# Reshaping a minibinder for a cyanobacterial HARE-type domain protein

The target is an HTH HARE-type domain-containing protein from Cyanobacteriota, possibly just one domain of it.

Target sequence: MSSILTKDLKSNLEETRSRLLSERQALIQAAQSEAEAELDKTLQYIEQLLGASGDSAPSAPAASTASPKATKAPAKSKAKAAAPVAAEPKKAKGRKSSKSFDASVLKSEFKSLKAMQAIVEVLGSAKEPLSIDDLIDQIYDPFDPAEMSKARMSVAITTKHAERRGLLKKVQDNPSRFQAV

Starting 68-residue minibinder: SREERRRIRRQLIRLYIVLLKAKRFLLRIAYNLSRQEGPDYDLIRRINEIIRDIDIQLDQVEEQIRRV

Computed backbone of the complex, before any changes:
């Protein structure tokens, strides 16, 4: 192979370029709509919080506060007394159910990629060499901490495969750090 | 020559990374379009066709990197 691109690869890239140019405006518009929707959700949530913490509708059913059970239907306020608990319910289960480490815990932005591809992309975008733990943090959702050894082994093996394929190299020992190229 | 092979390998790795980023961008756009009311299914189909082409190109680039 004397040139950087084979004939087939060059032809496929030219076709991809043509399709991307053809779809350029539609892709830009779709990306803009997504950003606007995400911003609107964020603003709405902030406004909800600020309104809720605001002020002061005087809790003037205060008269009801004269009685501790005032209608303690303000049980909601009791719910508030359970607030220590309540703040947590939404943790909507924050952990991904503490499942075992496996390929399914790739972050959503990488689920369409193989783990090796995710590692290579992260290293290609990084400004400095990254360790195995840095790679885990950047490409996987939280998982059961007891599985961390398994995650380190998996990423180390995958990184070694990528190094053998020439996609990255180790540039530091103790701790090992890797860089694309 | 050795230096030429290293230069070619670096360029192929760079192309590989650019294709990965393009694939992720297109997947995100297709996903968000599919969640809109009244999705533009023809655009989504065309985006998915480009993604499939990129997957083929990723395989081709990996093979060329191995041969260099």
């Amino acid at each position: 192979m004397s040139s950087i691109l084979t004939k087939d690869l060059k032809s496929n890239l030219e076709e991809t370029r043509s399709r991307l140019l053809s779809e350029r405006q539609a892709l830009i518009q779709a990306a803009q709509s997504e950003a606007e929707a995400e911003l609107d959700k964020t603003l709405q949530y902030i406004e909800q919080l600020l309104g809720a913490s605001g002020d002061s509708a005087p809790s003037a059913p205060a008269a009801s506060t004269a009685s501790p059970k005032a209608t303690k239907a303000p049980a909601k306020s009791k719910a508030k007394a359970a607030a220590p608990v309540a703040a947590e319910p939404k943790k909507a289960k924050g952990r991904k159910s503490s499942k075992s480490f496996d390929a399914s815990v790739l972050k959503s932005e990488f689920k369409s990629l193989k783990a090796m591809q995710a590692i290579v992309e992260v290293l290609g975008s990084a400004k400095e060499p990254l360790s195995i733990d840095d790679l885990i943090d950047q490409i996987y959702d939280p998982f059961d901490p007891a599985e961390m050894s398994k995650a380190r082994m998996s990423v180390a093996i995958t990184t070694k495969h990528a190094e053998r394929r020439g996609l990255l190299k180790k540039v530091q020992d103790n701790p090992s750090r890797f860089q694309a190229v | 020559s050795r230096e030429e092979r290293r230069r070619i390998r670096r360029q192929l790795i760079r192309l590989y990374i650019v294709l990965l980023k393009a694939k992720r961008f297109l997947l995100r756009i297709a996903y968000n379009l599919s969640r809109q009311e009244g999705p533009d299914y023809d655009l989504i189909r065309r985006i998915n066709e480009i993604i499939r082409d990129i997957d083929i190109q990723l395989d081709q680039v990996e093979e060329q990197i191995r041969r260099v």

The binder lays two helices across a largely helical site. The target offers nonpolar patches around Leu9, Leu27 and Leu167, along with charged residues such as Arg19, Glu34 and Glu121. All structures here are computed, and every verdict on binding is a prediction from a modeled interface, not a measurement.

Each variant alters one binder residue in the baseline, the best design so far.

## Lys21Arg

Does a different positive side chain help on the first helix?

Result: Predicted affinity is about the same, so the baseline stays. Like lysine, arginine touches target Glu121 and hydrogen-bonds to Ser125. Its additional bond to the target's Gly124 backbone brings no evident benefit.

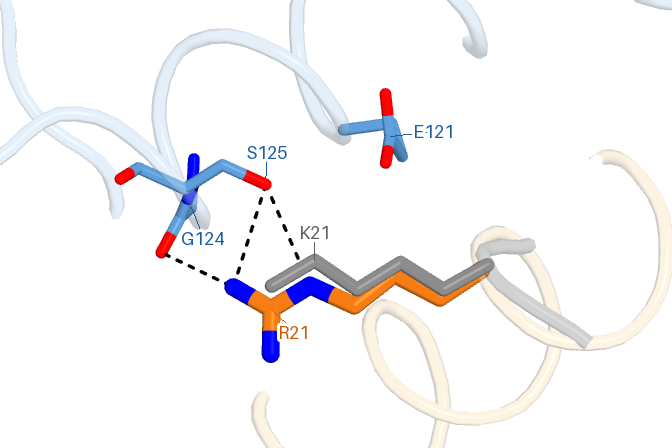
Lys21Arg, with the old side chain in gray, the new one in orange, and target Glu121, Gly124 and Ser125 in blue. Each close-up shows one of several predicted models, with close polar atoms joined by dashes; a bond that most other predictions lack is treated as absent in the text.

## Arg66Gln

What if the end of the second helix loses a positive charge?

Result: The complex is predicted to be about as stable, and Arg66 remains. Glutamine settles against target Arg165, which the like-charged arginine only grazes. Elsewhere, binder Lys23 loses its hydrogen bond to the target's Ser112 backbone, so gains and losses may cancel.

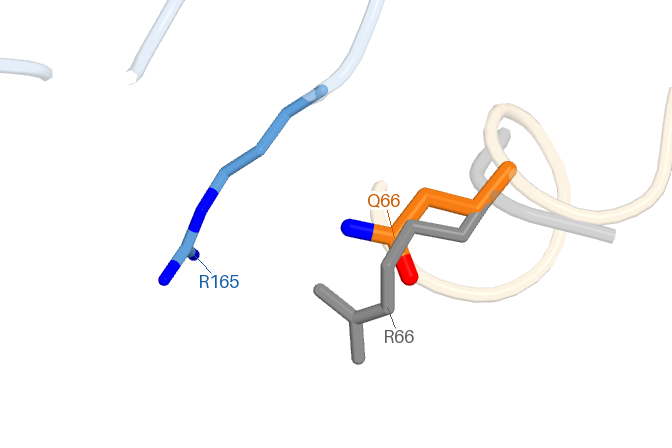
Arg66Gln beside target Arg165.

## Arg46Ala

What comes of trimming this second-helix arginine to a methyl group?

Result: Predicted affinity hardly moves, and the baseline holds. Alanine still touches target Glu23 but cannot form arginine's salt bridge with it, suggesting that this charge pair contributes little.

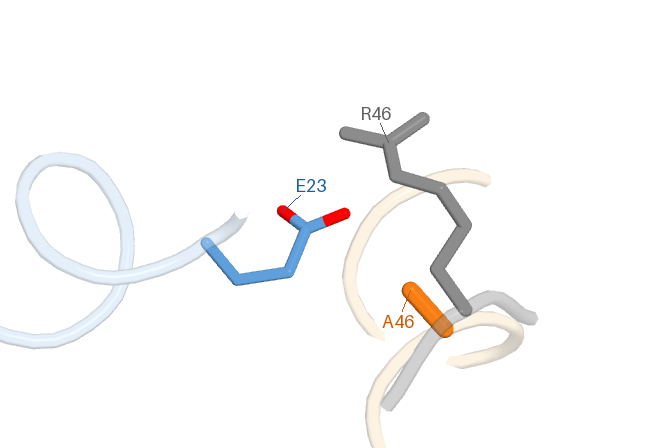
Arg46Ala next to target Glu23.

## Leu43Phe

Does an aromatic ring suit the early part of the second helix?

Result: The change is predicted to stabilize the complex and joins the baseline. Leucine meets target Ala26, while phenylalanine also reaches Leu27 and, in this model, Glu23. The broader ring probably covers this mostly nonpolar patch better, even though binder Leu33 loses touch with target Ala30.

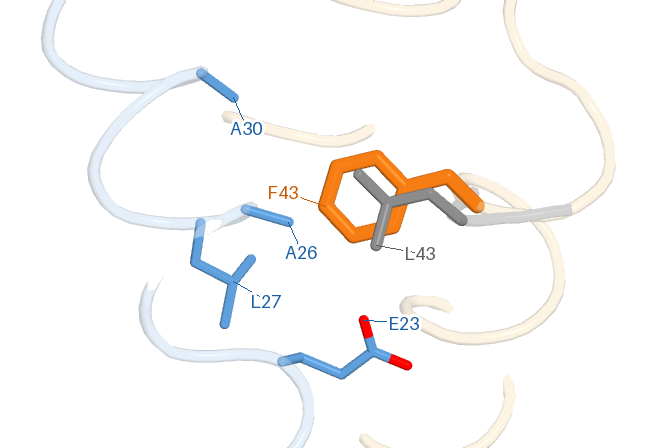
Leu43Phe with target Glu23, Ala26, Leu27 and Ala30.

## Gln57Gly

What happens when a side chain midway along the second helix disappears?

Result: Predicted affinity is higher, and Gly57 is carried forward. Glutamine lies against target Leu9, Asn12 and Leu13, hydrogen-bonding to Thr16 and the Asn12 backbone. Glycine only brushes Leu9 and Asn12. Meanwhile, target Asn12 trades a hydrogen bond with binder Gln60 for one with the backbone of binder Asp53.

The contacts alone do not explain the gain. Perhaps glutamine's bonds fail to repay the cost of pulling its polar amide out of water.

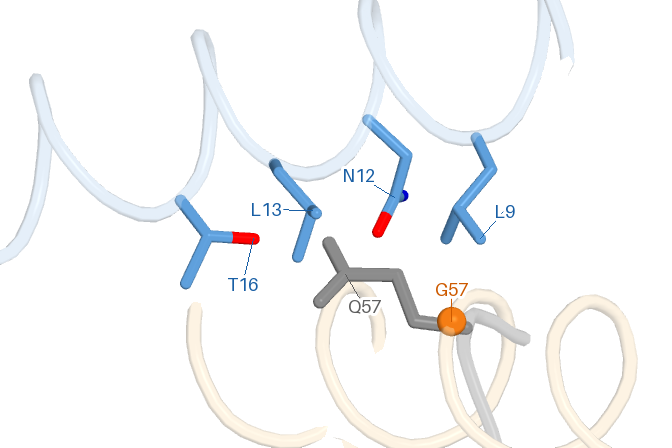
Gln57Gly opposite target Leu9, Asn12, Leu13 and Thr16.

## Leu26Phe

How does swapping leucine for phenylalanine play out on the first helix?

Result: It is predicted to destabilize the complex, so Leu26 stays. Either side chain meets target Leu20 and Leu27. With the ring present, however, binder Ile29 parts from target Ala30 and Ala31, and binder Gln64 loses its hydrogen bond to target Thr6. Despite new contacts elsewhere, the bulk may disturb an already snug fit.

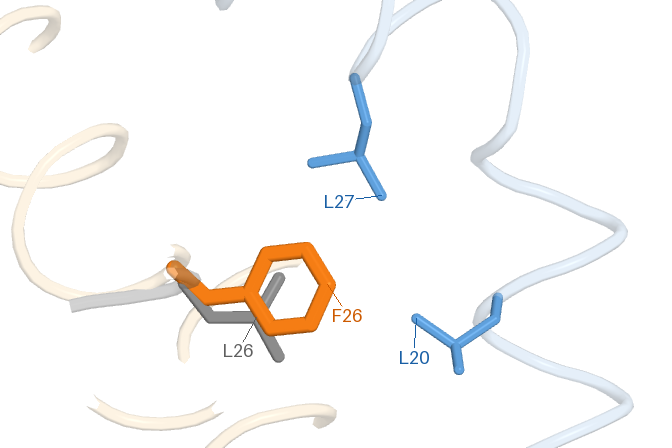
Leu26Phe with target Leu20 and Leu27.

## Val61Phe

Is a larger nonpolar residue useful late in the second helix?

Result: Predicted affinity is similar, and Val61 is retained. Valine touches target Leu9, and phenylalanine extends to Leu5 and Leu13 as well. Binder Leu15 loses its own contact with target Leu13, so the ring may mostly redistribute the packing.

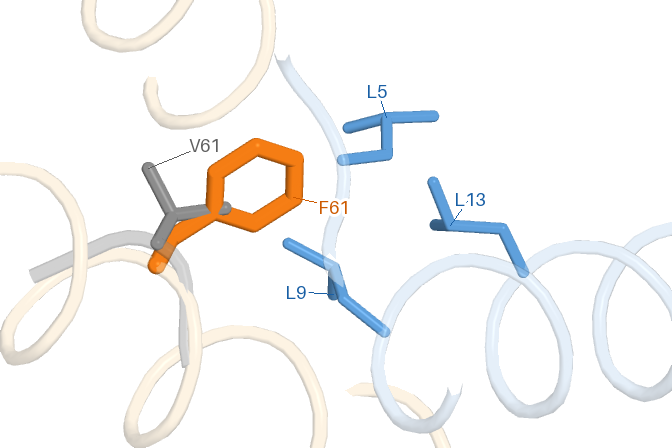
Val61Phe among target Leu5, Leu9 and Leu13.

## Gln11Met

Does a less polar side chain matter early in the first helix?

Result: The predicted effect is neutral, leaving the baseline as it is. Methionine rests against target Ile4 just as glutamine does and finds no new partner, while binder Gln64 loses its hydrogen bond to target Thr6.

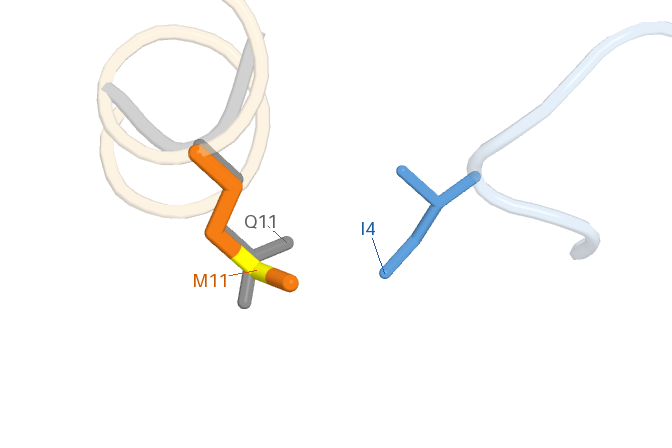
Gln11Met beside target Ile4.

## Gln11Arg

What about a positive charge at the same position?

Result: Predicted affinity is again level, and Gln11 stays. Arginine also lies against target Ile4. This contact seems to accept the carbon stem of a long side chain, whatever its tip.

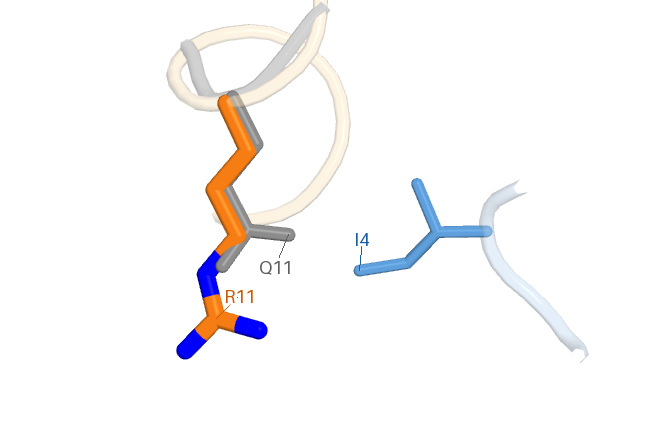
Gln11Arg beside target Ile4.

## Phe43Tyr

What does adding a hydroxyl to the ring at position 43 do?

Result: Predicted affinity is lower, so the baseline keeps phenylalanine. Tyrosine still touches target Ala26 and hydrogen-bonds to the backbone of Ala26 and Leu27, but gives up the nonpolar contact with Leu27. A helical backbone already has hydrogen-bond partners, so the new bonds may be poor compensation.

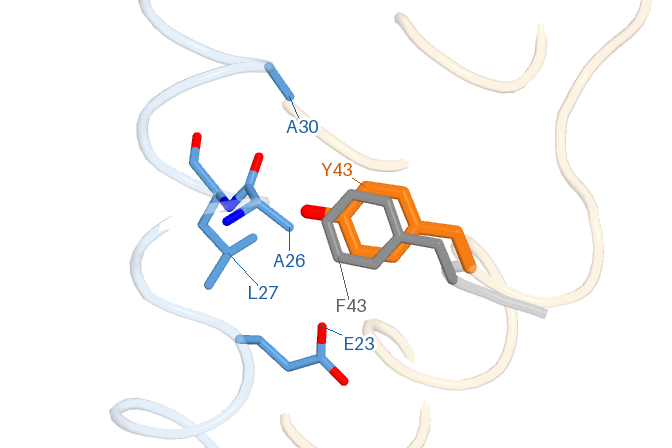
Phe43Tyr with target Glu23, Ala26, Leu27 and Ala30.

## Gly57Leu

How does position 57 respond to regaining a side chain, this time a nonpolar one?

Result: Predicted stability is essentially unchanged, and Gly57 remains. Leucine reaches target Asn12, Leu13 and Thr16, where glycine offers almost nothing, and Asn12's hydrogen bond returns from binder Asp53 to Gln60. Since leucine is tolerated, glutamine's drawback is more likely polarity than size.

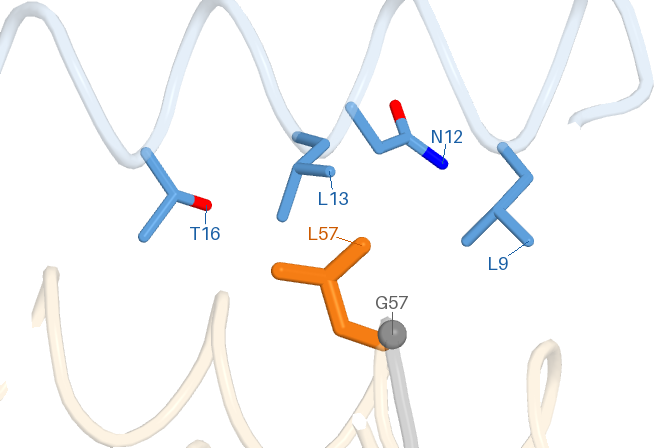
Gly57Leu opposite target Leu9, Asn12, Leu13 and Thr16.

## Lys21Arg, revisited

Does arginine behave differently with Phe43 and Gly57 in the binder?

Result: Once more, predicted affinity holds steady, and lysine stays. Arginine preserves the contacts with target Glu121 and Ser125 and adds the same bond to the Gly124 backbone.

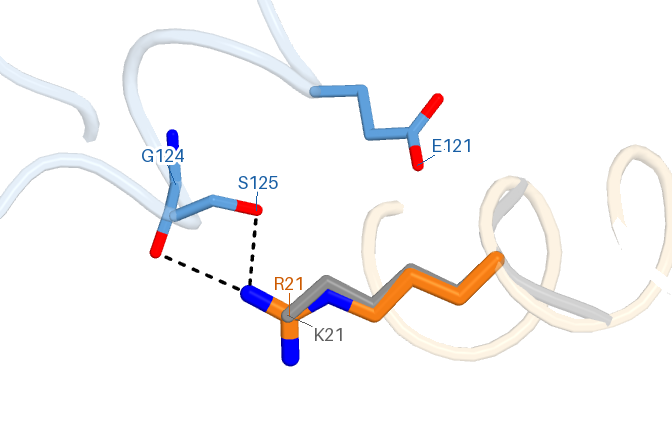
Lys21Arg with target Glu121, Gly124 and Ser125.

## Arg24Tyr

What if an uncharged aromatic replaces this first-helix arginine?

Result: Predicted affinity is comparable, and the baseline keeps Arg24. Arginine lies against target Phe110 and Leu113 and forms a salt bridge with Glu121, whereas tyrosine finds no lasting partner. The binder shifts: its Lys21 leaves target Glu121 and Ser125, its Tyr16 leaves Val120, and its Ile54 meets Thr16. The contacts do not explain why these losses cost so little.

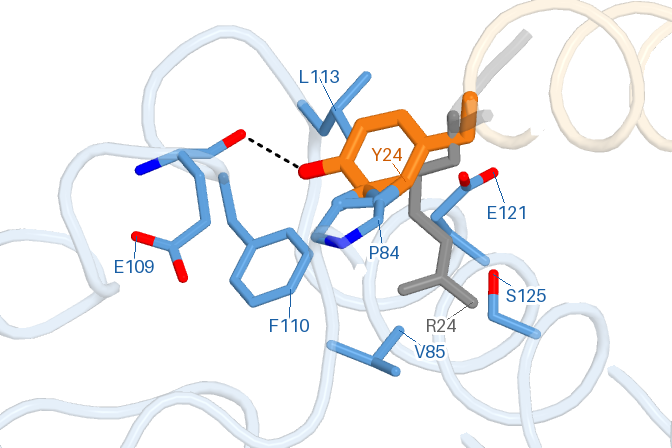
Arg24Tyr with target residues including Glu109, Phe110, Leu113 and Glu121.

## Ile13Val

Does shortening a first-helix side chain by one carbon make a difference?

Result: Valine is predicted to stabilize the complex and enters the baseline. It keeps isoleucine's contacts with target Leu167 and Val181, and binder Arg10 now reaches Val181 too. The smaller residue may let this stretch of helix sit closer.

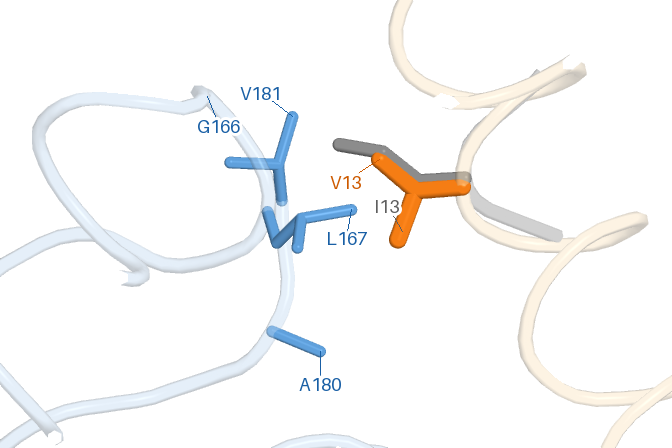
Ile13Val with target Gly166, Leu167, Ala180 and Val181.

## Leu27His

How does a polar ring fare in place of the binder's own Leu27, on the first helix?

Result: Predicted affinity is higher, and His27 is kept. Both residues touch target Ser112, but with histidine, binder Lys23 also rests against that serine and hydrogen-bonds to its backbone. Histidine may be a better neighbor for this polar loop residue.

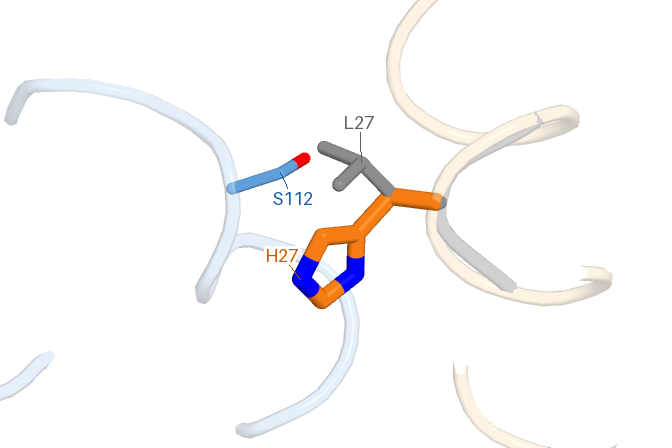
Leu27His beside target Ser112.

## Ile13Val/Leu27His/Leu43Phe/Gln57Gly

The best design overall combines these four changes, and its predicted affinity is far higher than the starting design's.

Final sequence: SREERRRIRRQLVRLYIVLLKAKRFLHRIAYNLSRQEGPDYDFIRRINEIIRDIDIGLDQVEEQIRRV

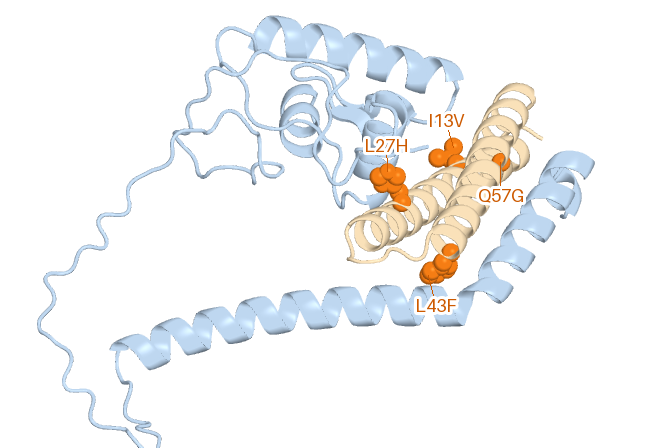
The whole final complex, with the target in pale blue, the binder in pale orange and the changed side chains as orange spheres.

## What this target wants from a binder

The predictions favor nonpolar side chains sized to each patch: binder Phe43 against target Ala26 and Leu27, binder Leu26 against target Leu20 and Leu27, and a compact Val13 against target Leu167 and Val181. They also favor histidine at binder position 27, beside target Ser112, and glycine at 57, where leucine does about as well.

In the model, salt bridges join binder Arg24 to target Glu121, Arg28 to Glu34, Glu49 and Asp53 to Arg19, and Glu62 to Arg165, though none is shown to be essential. Binder positions 11, 21, 46, 61 and 66 tolerate the replacements tried, as does 24, with a shift in pose.

The predictions argue against phenylalanine at binder position 26, tyrosine at 43 and glutamine at 57. On this surface, they favor matching size and polarity over simply adding hydrogen bonds.